Designing a minibinder for a HEPN AbiU2-like protein

Our target is a HEPN AbiU2-like domain-containing protein from the Rhizobium/Agrobacterium group. Its site is a largely helical surface, with hydrophobic side chains bordered by charged residues and loops.

The target sequence: MLDVIQKEHFQPMKNELYQAYVAAWCFKRKIENLSHRLATETREFLLEELTSLRALANEVVLRLCNLDDDKSRFSFHAANKVLGQLSGVESVMKKKLADGVKDYRKIIGTLKTQHRNRYIAHLSGNHYPDAFLVTEMVDGISGPLGAALDLISLIWGARLSFGFHLGSWDRTIDFIAETAPTRN

The starting binder, 71 residues long: LDFEVDLSKVEDPDLLILAMIIAEYLVRNGEEELVEEFLEAVKSSENFSPEAVRLVEEYVRAVREDVERRR

Predicted complex (target, then binder):
């Protein structure tokens, strides 16, 4: 197995994706809690919550973009270069990785465009709210999050799980399950 | 989804934006009982003018139509 590459590249990439999943979970949780409280909360609380939702959405997008950053040694591109040059990795695996990195770049390109347009619209003043781009990005974030998860799992050689143990209660939050799309 | 609002004519645009975010999330996730509870909360709230309420209701309808088109 590829222990040196796994330690140098995998742990920081895994941490990026873990934190993206946590931020997405926080976003979902805040919206669900706010849906019951909007009428009774103070106006400054509501402004704070809107600001937090924007920050969480930006956090998810940023961390997913970091995994696609050509200049980062903790990106899918760096991992693809290293694994692509190893003689111990099957050629079919090298192709799956290369194809996956290419497809992820396309997904991130779309996400970056939507994220940038949201900021431009906000600064322009008379633009329509970028709120539904944020909400669609959370709904559409399941795709990018899942793509990153699949690609990291391919590099690791096993399906990853992301959990958080809840103190004295014998419960664990499964961040992947919690951020999965609702079945329709 | 095309939905146009002139935010310069809205008394509390940040609160309207927040309401629209919540509405879209609930509709797209199939939480229709929560959508109805949410709309009643917006209607009863002093945080939202009658115009803001109308815009949220129009937005919910627009999102519902968009969900149907994508089926």
């Amino acid at each position: 197995m590829l222990d040196v590459i796994q330690k140098e590249h995998f742990q920081p990439m895994k941490n990026e994706l873990y934190q993206a999943y946590v931020a997405a979970w926080c976003f979902k949780r805040k919206i669900e809690n706010l849906s019951h409280r909007l009428a009774t909360e103070t106006r400054e609380f509501l402004l704070e919550e809107l600001t937090s939702l924007r920050a969480l959405a930006n956090e998810v997008v940023l961390r997913l973009c970091n995994l696609d950053d050509d200049k980062s040694r903790f990106s899918f591109h760096a991992a693809n270069k290293v694994l692509g040059q190893l003689s111990g990795v099957e050629s079919v695996m090298k192709k799956k990785l290369a194809d996956g990195v290419k497809d992820y770049r396309k997904i991130i390109g779309t996400l970056k465009t939507q994220h940038r347009n949201r900021y431009i619209a906000h600064l322009s003043g008379n633009h329509y709210p970028d709120a539904f781009l944020v909400t669609e990005m959370v709904d559409g974030i399941s795709g990018p999050l899942g793509a990153a998860l699949d690609l990291i799992s391919l590099i690791w050689g096993a399906r990853l799980s992301f959990g958080f143990h809840l103190g004295s209660w014998d419960r664990t939050i499964d961040f992947i399950a919690e951020t999965a799309p609702t079945r329709n | 989804l095309d939905f146009e609002v002139d935010l310069s004519k809205v008394e509390d645009p940040d609160l309207l934006i927040l309401a629209m975010i919540i509405a879209e999330y609930l509709v797209r996730n199939g939480e229709e009982e929560l959508v109805e509870e949410f709309l009643e909360a917006v209607k009863s709230s002093e945080n939202f003018s009658p115009e803001a309420v109308r815009l949220v209701e129009e937005y919910v309808r627009a999102v519902r139509e968009d969900v149907e088109r994508r089926r």

Every structure and effect on binding here is a computed estimate, and none has been measured.

At the start, the binder's first helix lays L15, L18, I22 and Y25 along a strip that includes target I31, L34, L38, L46 and L50. Its second helix and loops add contacts alongside. Each round makes several substitutions in the baseline, meaning the best binder so far, and is judged against it.

Would L15->D, E24->G and N29->L hurt the binder's grip? Yes, predicted binding is much weaker. In the baseline's first helix, L15 rests against target R43 and L46, E24 meets target T135, and N29 hydrogen-bonds to target T182. The variant cannot be placed reliably, so its contacts are unknown. A charge beside target L46 and a helix-loosening glycine are both plausible costs.

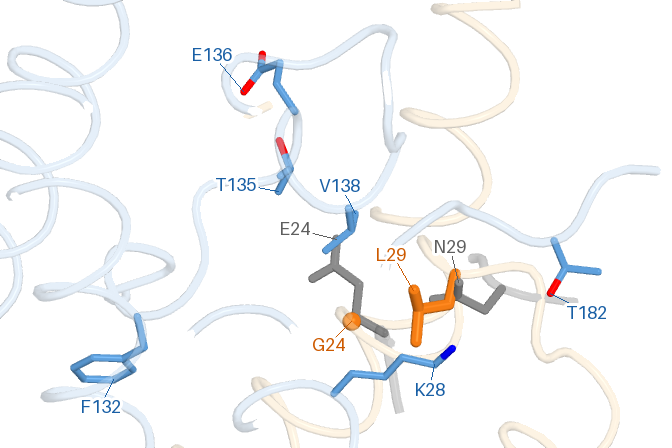
N29->L and E24->G near target T135 and T182, with old side chains gray, new ones orange and target residues blue. These views use one predicted model apiece and draw its polar contacts as dashes; the discussion ignores those that don't recur across predictions.

What is your best estimate for D6->E, Y25->R and E46->V: do they strengthen, weaken or preserve binding? They weaken it greatly, by this estimate. Binder loop residues D6 and E46 only graze the target, whereas Y25 lies against target K28, I31, E32 and V138. No dependable arrangement emerges for the variant, but losing that aromatic ring is the natural suspect.

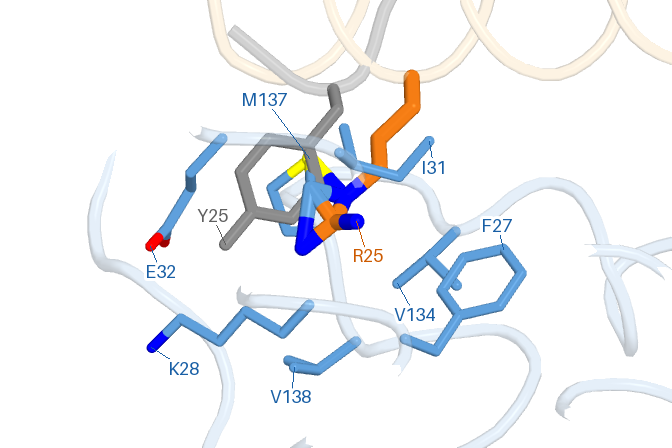
Y25->R among target K28, I31, E32 and V138.

Tighter or looser after E4->I, I22->Y, L26->F and R28->K? Looser, the prediction says. Binder E4 and R28 are peripheral, while I22 nestles against target L34, S35 and L38, and binder L26 also meets that serine. Larger rings may crowd this face of the first helix, though the new complex is too uncertain to show it.

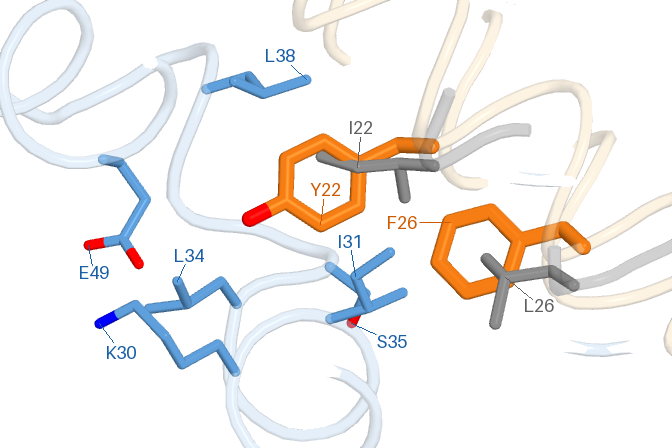
I22->Y and L26->F near target I31, L34, S35 and L38.

Suppose we introduce F3->W, E4->M, I21->D and E46->Y. What happens to binding? It is expected to weaken sharply. All the original residues make only glancing contact, and the variant has no trustworthy placement. Still, binder I21 sits on the first helix near target I31 and L50, where an aspartate might have to shed water without finding a partner for its charge.

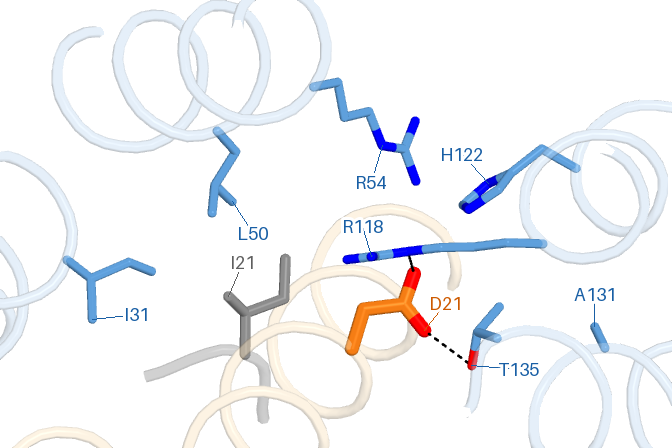
I21->D with target I31, L50 and R54.

Would D6->L, I17->M and V42->Y loosen the binder's hold? Yes, modelled binding weakens. Beforehand, binder D6 skims target N126 and Y128, I17 in the first helix skims target L50 and R54, and V42 in the second skims target L38. With such light contacts and no reliable structure afterward, the cause remains unclear.

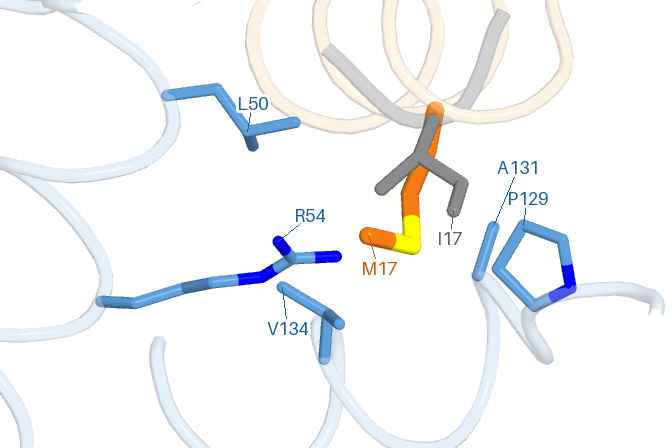
I17->M near target L50, R54 and V134.

How would you call D12->Y, E24->L and A41->Y: stronger, weaker or unchanged? Far weaker, as computed. Binder loop residue D12 forms a salt bridge with target R43, which tyrosine cannot reproduce. Leucine removes a polar group beside target T135, and binder position 41 becomes bulky near target A39. Any could matter, since the variant's placement is unresolved. The starting design remains the baseline.

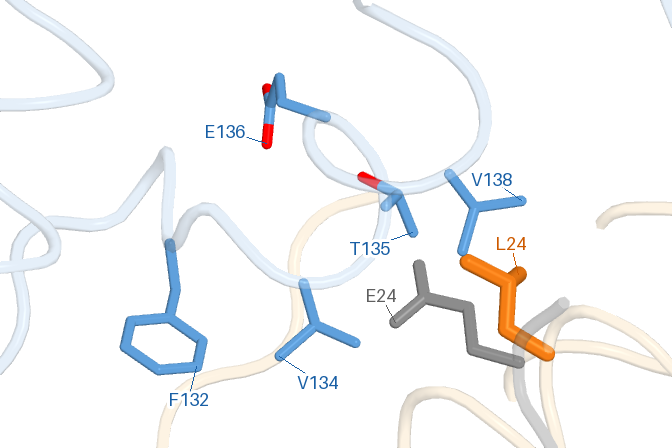
E24->L beside target V134, T135 and V138.

Is binding tighter or looser with L15->M, Y25->F, E37->Q and N47->S? Tighter, by prediction, and all four enter the baseline. Binder F25 gives up tyrosine's hydrogen bond to target E32 and settles against target F27, K28 and I31, suggesting that the ring matters more than the hydroxyl. In the second helix, Q37 gains a hydrogen bond to target H36.

Meanwhile, binder M15 keeps target L46 but leaves R43. Binder loop residue S47 keeps a backbone hydrogen bond to target R43, without asparagine's bonds to the backbone of target L38 and E41. We cannot credit any one substitution.

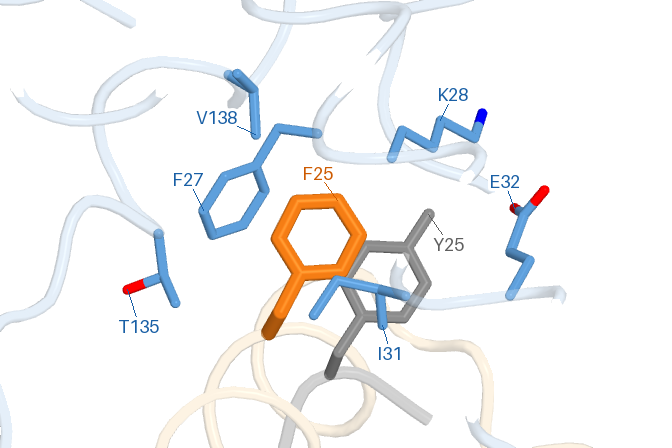
Y25->F among target F27, K28, I31 and E32.

Imagine adding A41->S and S44->R. What becomes of binding? It is predicted to improve, and both carry forward. Both lie in the second helix. Where alanine only brushes the target, the binder's S41 hydrogen-bonds to the backbone of the target loop from H36 to A39. A small hydroxyl suits such close quarters. Binder position 44 hardly reaches target A39 before or after, so serine is the likelier contributor, although it is not tested alone.

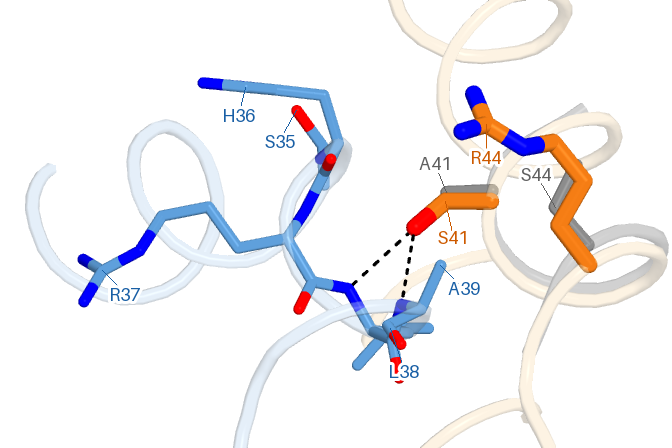
A41->S and S44->R beside target H36, R37, L38 and A39.

Would E31->L and S45->Y cost the binder some grip? Yes, a great deal in the prediction. Both are loop positions. Binder L31 removes a like-charge pairing with target E32 but sacrifices a hydrogen bond to target T182. Binder Y45 presses against target L38, A39 and L46, losing serine's bond to the backbone of target L38. The binder shifts, and its I22 and F38 come away from that leucine. Perhaps the tyrosine acts as a wedge.

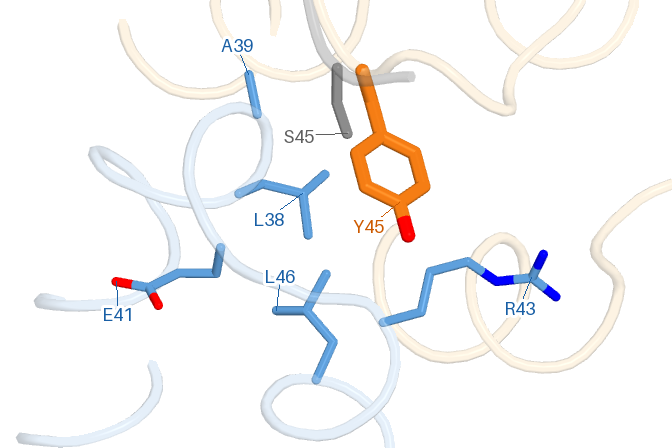
S45->Y near target L38, A39 and L46.

Would you estimate that E24->N, E33->R and F38->L strengthen, weaken or preserve binding? They strengthen it, by this estimate, and join the baseline. Binder N24 still touches target T135, though without glutamate's hydrogen bond or its contact with target V134. In the second helix, R33 finds no steady partner, and binder L38 retains the packing against target L38 and the backbone hydrogen bond with target S35.

These local contacts do not explain the gain. It may reflect adjustments elsewhere, as binder Q37 now leans on target H36 and binder S47 hydrogen-bonds to target R43.

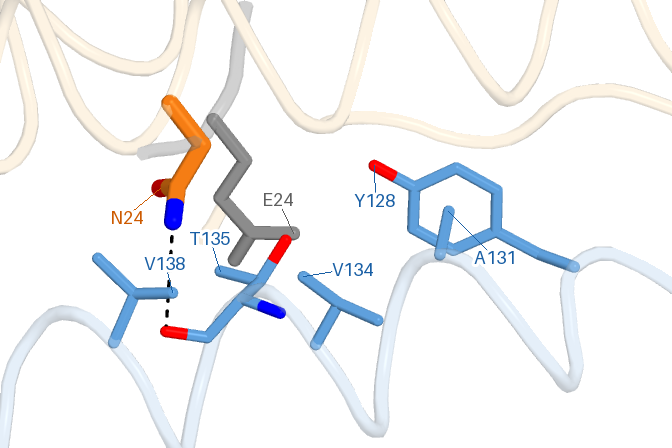
E24->N beside target V134, T135 and V138.

Tighter or looser, then, after A19->M, G30->M and L34->Y? Looser, as modelled, so the baseline stands. Binder M30 reaches from a loop to touch target E32, but M19 in the first helix has no lasting contact, and Y34 in the second only grazes target H36. The binder moves, and its S41 loses the bond to the backbone of target H36. The added bulk may disturb how the helices sit.

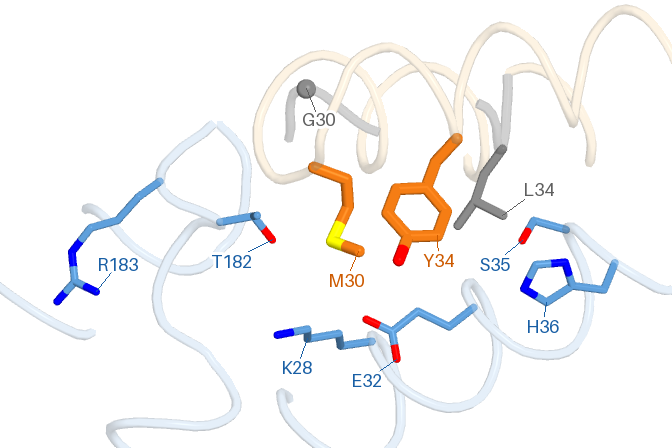
G30->M and L34->Y near target E32, S35 and H36.

Suppose the binder takes I22->V and S47->Q. How does binding respond? It is expected to fall steeply. The shorter V22 retains target I31, L34 and S35 but no longer reaches target L38. Binder Q47 trades serine's hydrogen bond with target R43 for one to the backbone of target E41. A gap in the hydrophobic packing could be responsible, as could the change of polar partner.

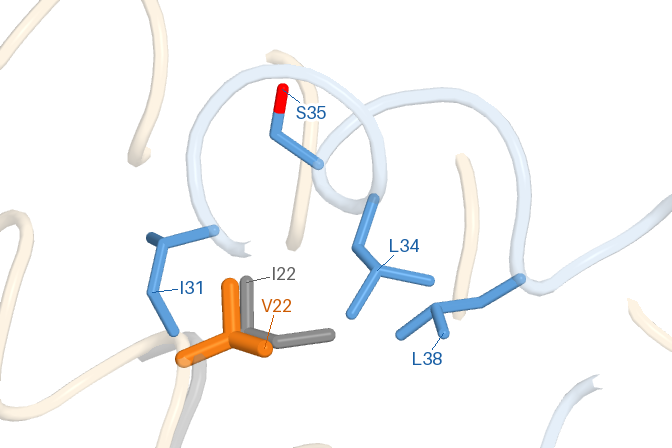
I22->V among target I31, L34, S35 and L38.

Would F3->L and M15->E harm the binder's hold? Yes, computed binding is far weaker. Binder L3, in a loop, merely brushes target Y128. Binder E15 gains a salt bridge with target R43 but abandons methionine's contact with target L46, while binder S47 loses its bond to that same arginine. An added salt bridge apparently need not repay the contacts it replaces.

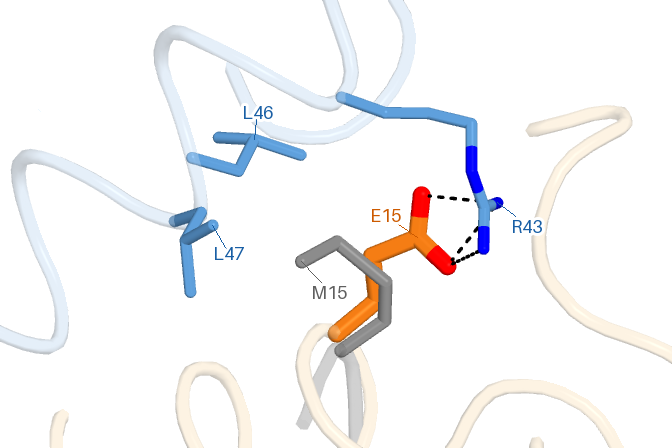
M15->E with target R43, L46 and L47.

What is your estimate for M15->W and I21->A: stronger binding, weaker or the same? Much weaker, on this prediction. Binder W15 keeps target L46 and also reaches target L38 and E41, while position 21 exchanges target V134 for F132. Elsewhere, binder D14 leaves target L47, and binder S47 loses its bond to target R43. Tryptophan may be too large, alanine too small, or both.

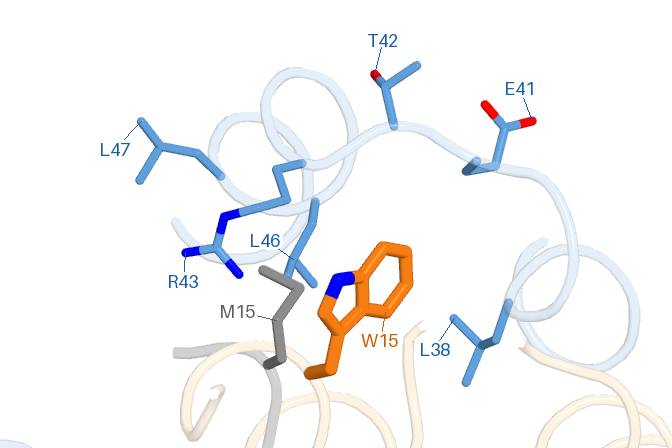
M15->W among target L38, E41, R43 and L46.

Tighter or looser with L7->I, F25->I and L38->V? Much looser, as predicted. Binder I7 preserves the loop's contact with target Y128. Binder I25 keeps target F27, I31 and V138 but loses K28. Binder V38 touches target S35, yet gives up the backbone hydrogen bond there and the packing against target L38. These substitutions all preserve hydrophobic character, which suggests that shape and reach matter too.

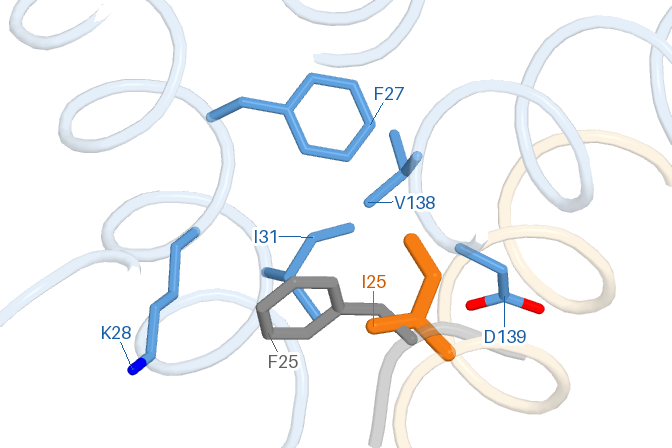
F25->I among target F27, K28, I31 and V138.

The best design is therefore the baseline from round ten, predicted to bind far better than the start. It carries L15->M, E24->N, Y25->F, E33->R, E37->Q, F38->L, A41->S, S44->R and N47->S.

Its sequence: LDFEVDLSKVEDPDMLILAMIIANFLVRNGEERLVEQLLESVKRSESFSPEAVRLVEEYVRAVREDVERRR

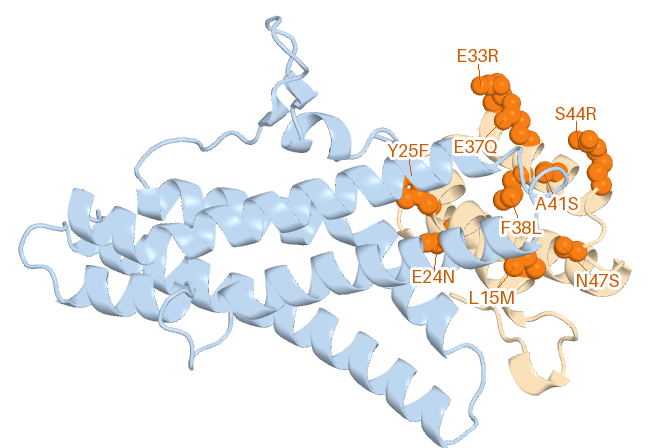
The whole final complex, with the target pale blue, the binder pale orange and side chains that differ from the start as orange spheres.

So what does this target want? The final interface is modelled with confidence, though preferences at single positions remain inferences from grouped substitutions. The predictions favor a closely fitted hydrophobic face on the first helix: medium-sized M15 and L18 against target L46, I21 against target V134, I22 reaching from target I31 to L38, and an aromatic ring at 25 against target F27, K28, I31 and V138. Binder L38 and F48 further enclose target L38.

Around that core, they favor polar partners. Binder Q37 lies against target H36, small serines at 41 and 45 bond to the target's loop backbone, D12 and S47 engage target R43, and N24 sits beside target T135. They argue against charge at binder positions 15, 21 and 25, against trimming 21, 22 or 38 to alanine or valine, and against large aromatic side chains at 15, 22, 41 and 45.